Student: The target is an FlgD Ig-like domain-containing protein from a Gemmatimonadota bacterium.

Target sequence: MREDDPPKGFKLEQNYPNPFNPETRIPFTLDESLFEDGEPPAVSIRIFNILTQYVASPVALRVPGGDRLPVLQMEYPAPGRYEAYWDGRDRNGNLVASGIYLVQMTVGGKKDFIKMFVTK

Starting nanobody, numbered sequentially: QVQLQESGGGLVQAGGSLRLSCAASGSISSNDTMGWYRQAPGKQRELVAAITGSGRRIYANSVKGRFTISRDNAANTVYLQMNSLKPEDTAVYYCNVVKSRITDDNFSYWGQGTQVTVSS

Predicted complex (target, then binder):
Amino acid sequence: MREDDPPKGFKLEQNYPNPFNPETRIPFTLDESLFEDGEPPAVSIRIFNILTQYVASPVALRVPGGDRLPVLQMEYPAPGRYEAYWDGRDRNGNLVASGIYLVQMTVGGKKDFIKMFVTK
Amino acid sequence: QVQLQESGGGLVQAGGSLRLSCAASGSISSNDTMGWYRQAPGKQRELVAAITGSGRRIYANSVKGRFTISRDNAANTVYLQMNSLKPEDTAVYYCNVVKSRITDDNFSYWGQGTQVTVSS
Repeated sequence: MREDDPPKGFKLEQNYPNPFNPETRIPFTLDESLFEDGEPPAVSIRIFNILTQYVASPVALRVPGGDRLPVLQMEYPAPGRYEAYWDGRDRNGNLVASGIYLVQMTVGGKKDFIKMFVTK
Repeated sequence: QVQLQESGGGLVQAGGSLRLSCAASGSISSNDTMGWYRQAPGKQRELVAAITGSGRRIYANSVKGRFTISRDNAANTVYLQMNSLKPEDTAVYYCNVVKSRITDDNFSYWGQGTQVTVSS
């Protein structure tokens, strides 16, 4: 029996490769429902380490006007399946430590999560 | 809340072995990921080994072939068998639990740590 939650309209998919060293791709989907108002959805993807500290945001791939920029309040033009890319570096450019990392995707105040494994 | 208690650390000569144990209590599930991290002075806390709820074992490359993680779900206890120890394995070893269900950024729990010192 499932709890009736309102649909989010988006979903993070498991990163690949997983585990990874040093880089990975993070797939996600944006449903048509996010585009019904004519406003492009703004997407944020944030990566946290095992100590719950924000370390980086992955960059967008194949997004007009946003390619290779961090996915932070990034407007997407159409429904579909997209990928973000992370080179395994924190905001200072240093490779992160081995461990479990949390990926948080935020759209319109709703969130989705996956876990990733970095093994150096 | 999850409470974690490590044991089994100590002083050992290079080439020796130790077995670490970590007993978990509180709101823990067999689906949660349990693992071991280590931290040497001046370094980041890093993954040593993890075992997922499905039984997948993940090791840092520096310990593969020497360390073995195992889990007793009935006792909520995770073990780390550490063989062929080297001085660079010297660190405080921390037990960790990552919750299987993530609804916010409070997803991991830590023990107090146990010192492992490997002398040459």

All structures and binding outcomes here are computed predictions, not laboratory measurements.

The first round gives the binder glycine in place of Thr52, tyrosine in place of Arg56 and aspartate in place of Tyr59. What happens?

Tutor: The original CDR2 residues only graze the target: Thr52 at Phe117, Arg56 at Asn18 and Pro19, and Tyr59 at Thr119. The mutations are predicted to destabilize the complex. Tyr56 rests on target Phe117, but the framework loses contacts, including a backbone hydrogen bond to target Ser98. The starting design remains the parent, which changes only when a round improves on it.

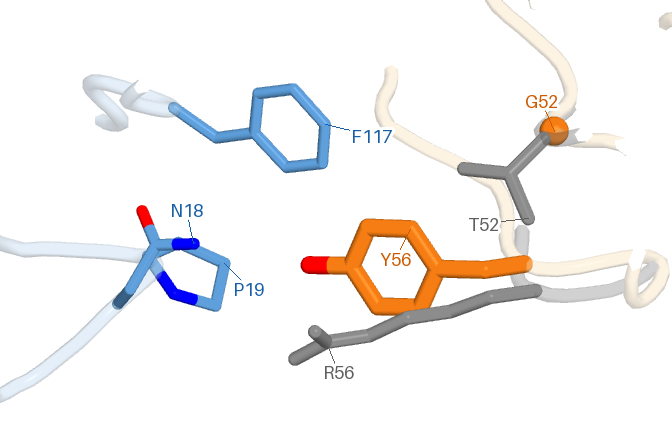
Tyrosine in place of Arg56 and glycine in place of Thr52 near target Pro19 and Phe117, with old side chains gray, new ones orange and target residues blue. Each close-up shows one of several predicted models, with close polar atoms joined by dashes; a bond that most other predictions lack is treated as absent in the text.

Student: What about aspartate in place of Asn96, leucine in place of Ile102 and phenylalanine in place of Asp105?

Tutor: In CDR3, Asn96 meets target Ile50, Ile102 lies against target Leu102, Phe113 and Lys115, and Asp105 brushes target Thr52 and Leu102. The set is predicted to be harmless, without benefit. Leucine adds target Ile114 and phenylalanine finds target Phe48, gains perhaps offset by looser contact with target Ile50.

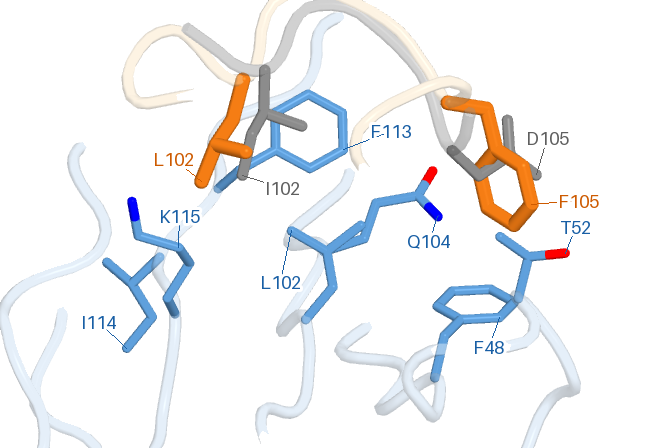
Leucine in place of Ile102 and phenylalanine in place of Asp105, near target Phe48 and Ile114.

Student: And asparagine in place of Asp105, with glutamine in place of Ser108?

Tutor: Asp105 makes only glancing contacts, whereas Ser108 sits against target Ile50 and hydrogen-bonds to its backbone. The pair is computed to be strongly unfavorable. No reliable binding arrangement emerges, so contacts cannot explain why.

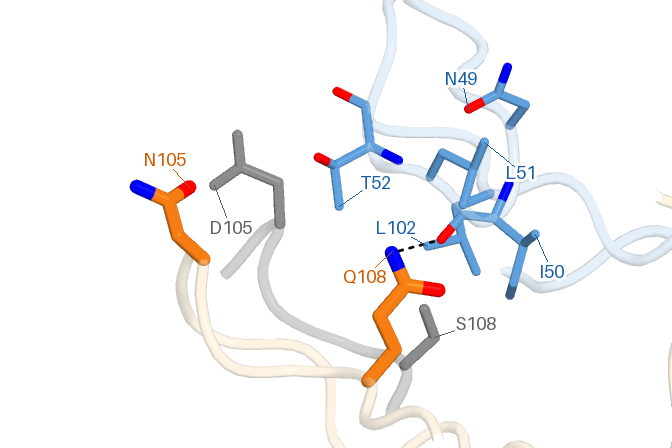
Glutamine in place of Ser108 and asparagine in place of Asp105, near target Ile50 and Thr52.

Student: Next comes leucine in place of Ile102, with asparagine in place of Asp104.

Tutor: Ile102 contacts target Leu102, Phe113 and Lys115, and Asp104 skims the first two. This is predicted to stabilize the complex, and becomes the parent. Leucine again adds target Ile114, while Asn104 hydrogen-bonds to target Gln104 and leans on target Phe113. Together these may outweigh the lost bond from the binder's Lys99 backbone to target Lys115.

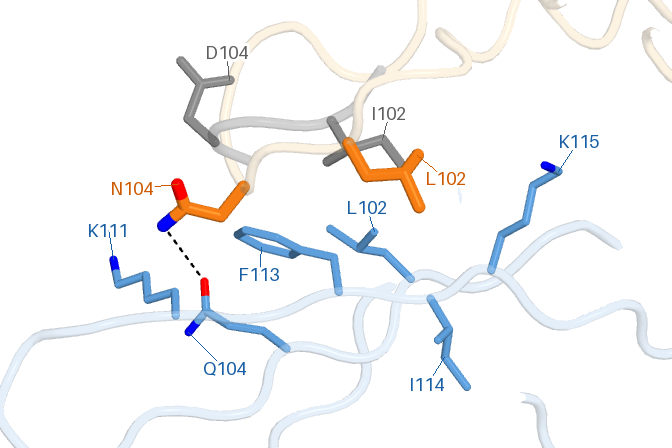
Leucine in place of Ile102 and asparagine in place of Asp104, near target Gln104, Phe113 and Ile114.

Student: How about leucine in place of Ile58 and threonine in place of Val98?

Tutor: Ile58 touches target Phe117, and Val98 touches target Ile100. The combination is predicted to be harmful. Both contacts survive, with leucine adding target Pro19 and threonine target Lys115, so the contacts leave this unexplained.

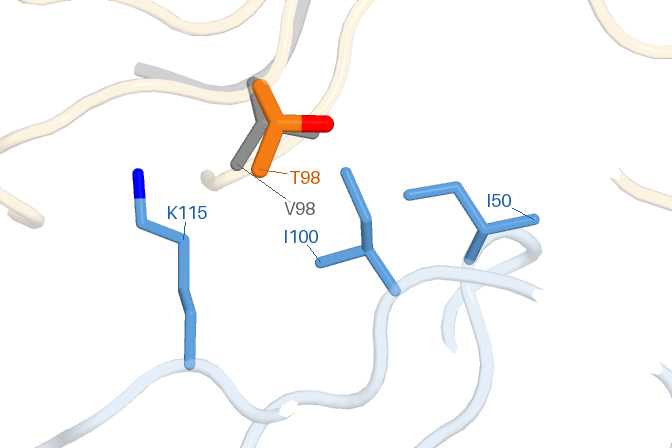
Threonine in place of Val98, near target Ile100 and Lys115.

Student: What of arginine in place of Thr33 and asparagine in place of Arg56?

Tutor: Thr33, in CDR1, grazes target Ile100 and Lys115, as Arg56 does target Asn18 and Pro19. The result is computed to be unfavorable. The binder docks differently, with Arg33 against target Pro79 and salt-bridged to target Glu32. That charge pair may draw it into a poorer fit.

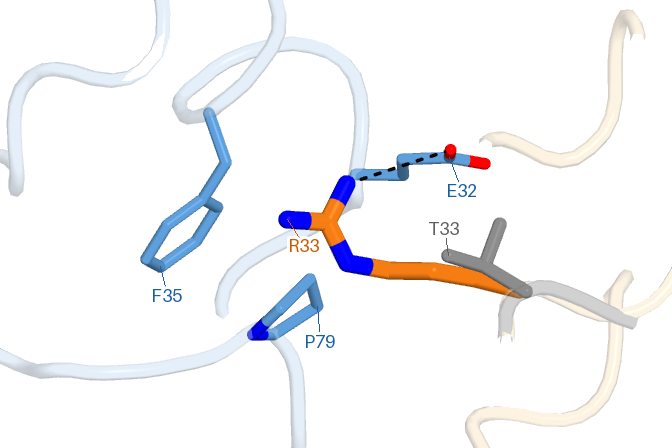
Arginine in place of Thr33 near target Glu32 and Pro79, with the old binder superimposed on the new pose.

Student: Suppose we have leucine in place of Val98 and serine in place of Thr103?

Tutor: Val98 rests on target Ile100, while Thr103 hardly reaches target Leu102 and Phe113. These mutations are predicted to destabilize the complex. Leu98 adds target Ile50, Leu102 and Lys115, but binder Phe107 loses target Ile50, suggesting that the larger side chain crowds its neighbor.

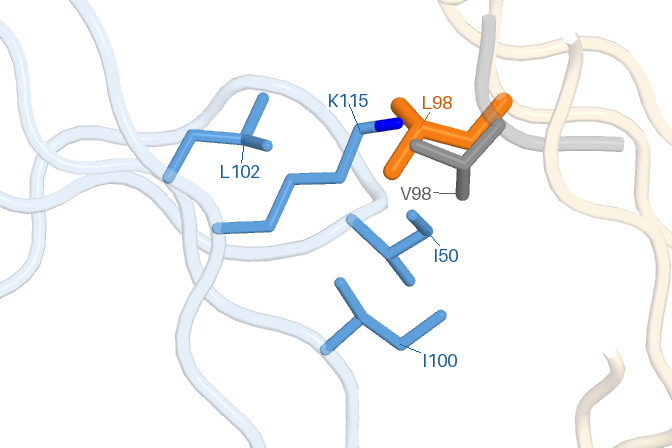
Leucine in place of Val98, near target Ile50, Ile100 and Leu102.

Student: Then serine in place of Thr52, tyrosine in place of Val98 and glycine in place of Leu102?

Tutor: Binder Thr52 brushes target Phe117, Val98 meets target Ile100, and binder Leu102 spans target Leu102, Phe113, Ile114 and Lys115. The trio is predicted to be very harmful, leaving no dependable pose. Tyrosine may be too bulky, and glycine removes a hydrophobic anchor.

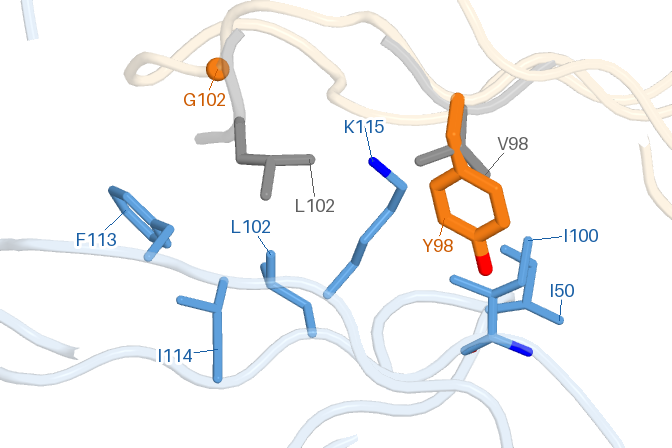
Tyrosine in place of Val98 and glycine in place of Leu102, overlaid on the parent's pose near target Ile100 and Phe113.

Student: What follows from threonine in place of Arg57, asparagine in place of Ser100 and aspartate in place of Asn104?

Tutor: Only Asn104 has steady partners, target Gln104 and Phe113. This round is computed to be highly unfavorable. The binder shifts, Asp104 holds neither partner, and binder Leu102 loses target Ile114. Aspartate lacks the amide's hydrogen-bond donor, which may contribute.

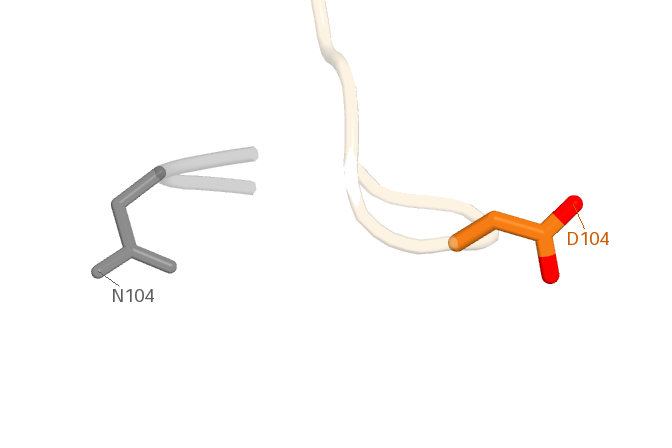
Aspartate in place of Asn104, with the old binder superimposed on the new pose.

Student: And histidine in place of Arg56, tryptophan in place of Leu102 and valine in place of Ser108?

Tutor: Arg56 skims target Asn18 and Pro19, the leucine covers the patch around target Phe113, and Ser108 bonds to target Ile50. The set is predicted to destabilize the complex greatly. In a shifted pose, histidine has no steady partner, tryptophan keeps only target Phe113, and valine touches target Ile50 without the bond. Tryptophan may be too large for the patch.

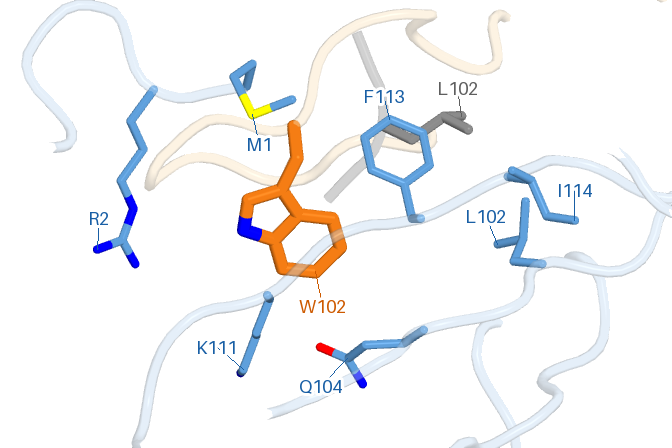
Tryptophan in place of Leu102, near target Leu102, Phe113 and Ile114.

Student: Now glycine in place of Val98, asparagine in place of Arg101 and serine in place of Phe107?

Tutor: Val98 contacts target Ile100, Arg101 lies near the similarly charged target Arg2, and Phe107 covers target Ile50, Thr52 and Leu102. This is predicted to be severely harmful, with no credible docking. Losing so much hydrophobic surface probably outweighs any relief of repulsion.

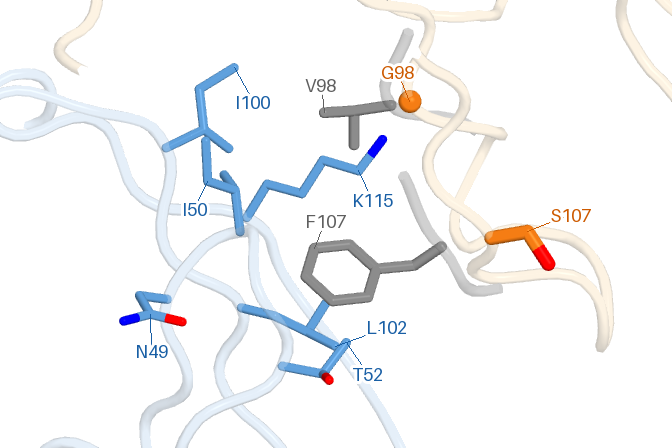
Serine in place of Phe107 and glycine in place of Val98, near target Ile50 and Ile100.

Student: What about serine in place of Thr52, methionine in place of Leu102 and valine in place of Thr103?

Tutor: Binder Thr52 grazes target Phe117, and the leucine occupies the target Phe113 patch, which Thr103 brushes. The mutations are computed to be roughly neutral. The binder shifts, and methionine trades target Ile114 and Lys115 for target Phe48 and Thr52. New CDR1 hydrogen bonds to target Lys115 may balance lost framework contacts.

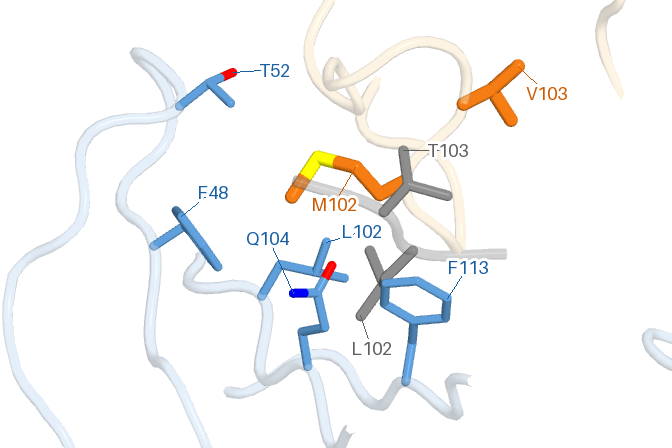
Methionine in place of Leu102 and valine in place of Thr103 near target Phe48 and Phe113, with the old binder overlaid on the new pose.

Student: How does leucine in place of Val98 fare with aspartate in place of Asn104?

Tutor: Val98 meets target Ile100, and Asn104 holds target Gln104 and Phe113. The pair is predicted to be harmful. Leu98 again gains contacts as Phe107 loses target Ile50, consistent with crowding. Asp104 disengages, and binder Leu102 loses target Ile114 and Lys115.

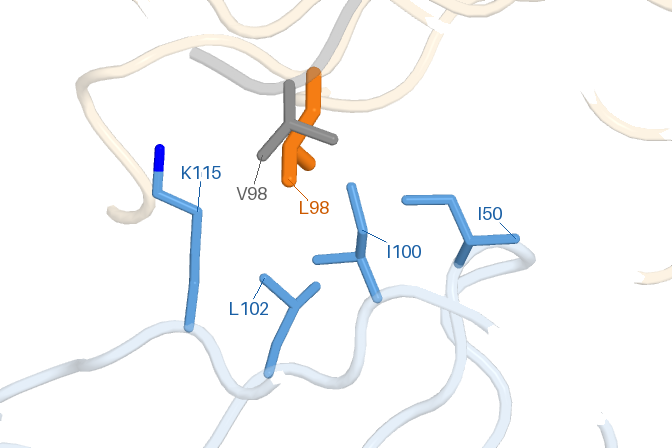
Leucine in place of Val98, beside target Ile50, Ile100 and Lys115.

Student: And tryptophan in place of Leu102, serine in place of Thr103 and valine in place of Ser108?

Tutor: The leucine sits on the target Phe113 patch, Thr103 skirts it, and Ser108 bonds to target Ile50. This is computed to be very unfavorable, and no trustworthy pose appears. Tryptophan's bulk is again suspect, but valine accompanies it both times.

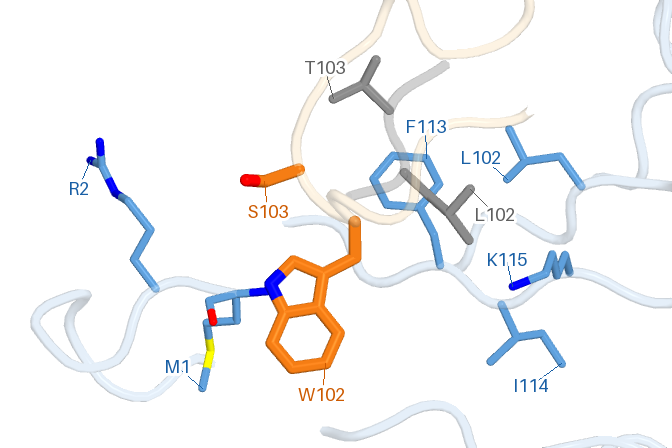
Tryptophan in place of Leu102 and serine in place of Thr103, overlaid on the parent's pose near target Phe113.

Student: Next is leucine in place of Ile58, arginine in place of Asn104 and proline in place of Ser108.

Tutor: Ile58 rests on target Phe117, while Asn104 and Ser108 hydrogen-bond to target Gln104 and Ile50, respectively. The set is predicted to be helpful, and all three mutations enter the parent. Both bonds disappear and Arg104 merely grazes target Phe113, though Leu58 and Pro108 keep the old packing and Val98 gains target Lys115. The contacts explain little; proline may help by stiffening CDR3.

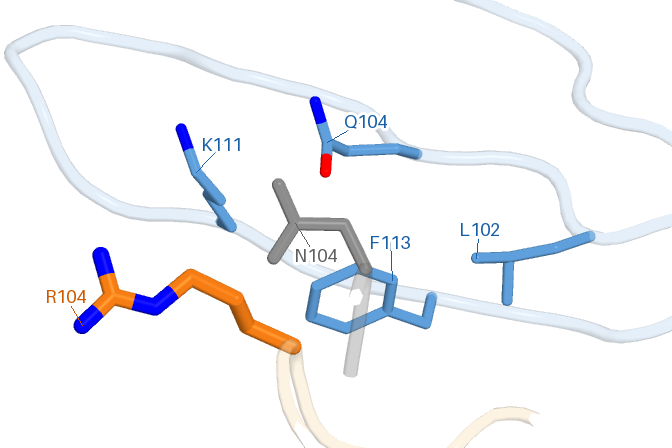
Arginine in place of Asn104, near target Gln104 and Phe113.

Student: What of valine in place of Ile28, glycine in place of Arg56 and threonine in place of Val98?

Tutor: Ile28 has no steady partner, Arg56 brushes target Asn18, and Val98 touches target Ile100 and Lys115. This is predicted to destabilize the complex sharply. Thr98 keeps only the lysine. Despite gains elsewhere, binder Leu102 loses target Leu102 and Phe107 loses target Ile50, so poorer hydrophobic packing may be responsible.

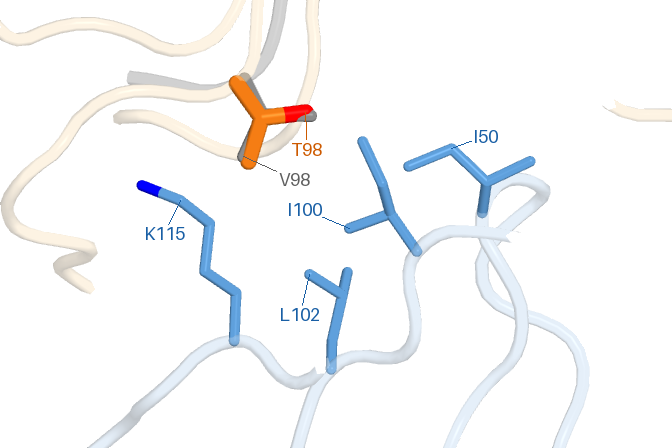
Threonine in place of Val98, near target Ile100, Leu102 and Lys115.

Student: And isoleucine in place of Asn31, glycine in place of Ser54 and threonine in place of Val98?

Tutor: Of these, only Val98 steadily touches the target, at Ile100 and Lys115. The round is computed to be favorable and supplies the new parent. Ile31 and Gly54 make no steady contact, and Thr98 keeps the lysine. However, binder Asp32 gains a salt bridge to target Lys115, Thr33 reaches target Phe117, and Phe107 adds target Ile100. Since threonine also appears in unfavorable rounds, the benefit may depend on how the loops settle together.

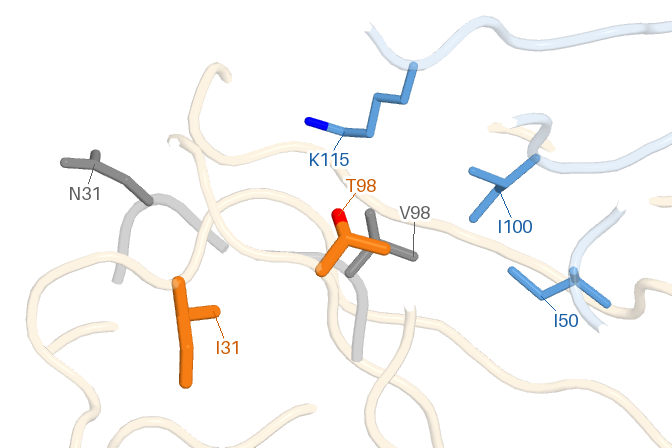
Threonine in place of Val98 and isoleucine in place of Asn31, with target Ile100 and Lys115.

Student: Then phenylalanine in place of Leu102, glycine in place of Arg104 and tyrosine in place of Phe107?

Tutor: In this parent, the leucine holds its usual patch, Arg104 lies against target Phe48 and Phe113, and Phe107 covers target Ile50, Ile100, Tyr101 and Leu102. The mutations are predicted to be highly harmful, with no convincing pose. Extra bulk, a looser loop or a buried hydroxyl could each contribute.

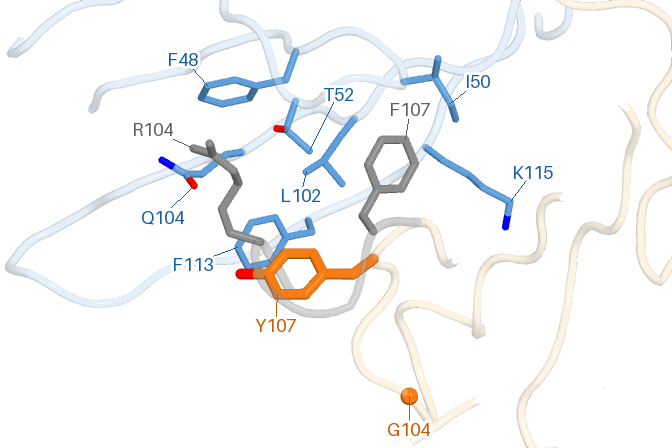
Tyrosine in place of Phe107 and glycine in place of Arg104, overlaid on the parent's pose near target Phe48 and Ile50.

Student: How about isoleucine in place of Thr33, isoleucine in place of Leu102 and glutamate in place of Arg104?

Tutor: Thr33 meets target Phe117, the leucine's patch includes target Ile114, and Arg104 contacts target Phe48 and Phe113. This is computed to be strongly unfavorable. Glu104 forms a salt bridge with target Lys111, but Asp32 loses its bridge to target Lys115, which Ile33 now touches. Packing against target Pro19, Phe48 and Ile114 also drops, so the new charge pair probably cannot repay the losses.

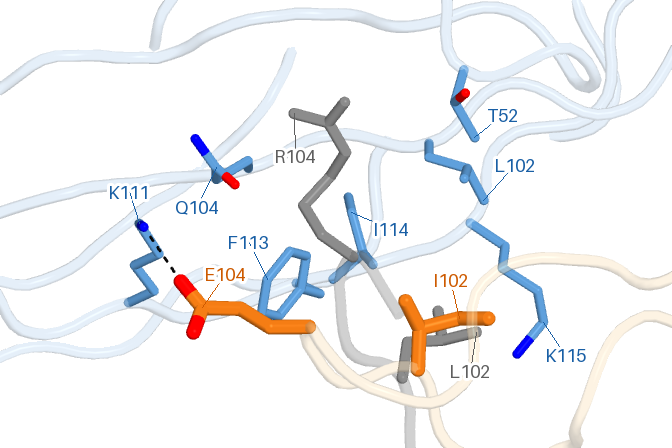
Isoleucine in place of Leu102 and glutamate in place of Arg104, near target Lys111 and Phe113.

Student: Which design comes out best?

Tutor: The current parent, carrying Ile31, Gly54, Leu58, Thr98, Leu102, Arg104 and Pro108. It is predicted to bind far better than the start, with a confidently modelled interface.

Its sequence: QVQLQESGGGLVQAGGSLRLSCAASGSISSIDTMGWYRQAPGKQRELVAAITGGGRRLYANSVKGRFTISRDNAANTVYLQMNSLKPEDTAVYYCNVTKSRLTRDNFPYWGQGTQVTVSS

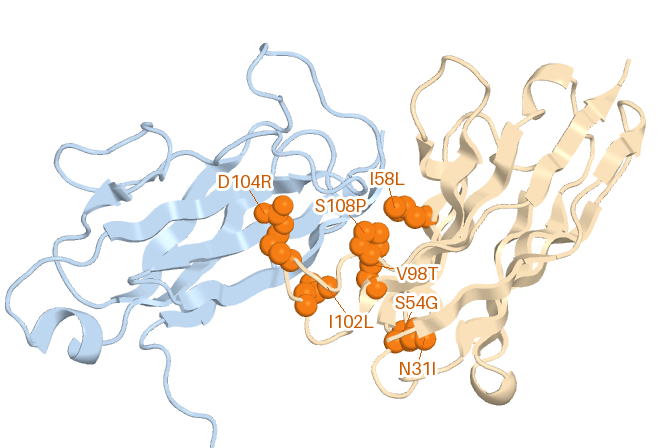
The whole final complex, with the target pale blue, the binder pale orange and side chains that differ from the start as orange spheres.

Student: So what does this target want from a binder?

Tutor: The predictions favor well-fitted hydrophobic cover. Binder Phe107 lies over target Ile50, Ile100, Tyr101 and Leu102, and a medium aliphatic side chain at binder position 102, such as leucine, suits the target Phe113 patch. Binder Tyr37, Pro108 and Trp110 gather around target Ile50, with Tyr37 also bonding to the backbone of target Ile100, while Leu58 covers target Pro19 and Phe117.

Around that core, they favor binder Asp32 paired with target Lys115, compact valine or threonine at binder position 98, depending on context, and asparagine or arginine at 104. They disfavor combinations that put glycine or large residues at 98, glycine or aromatics at 102, an acid at 104, or serine or tyrosine at 107. Every round changes several residues, so these preferences are inferred from combinations.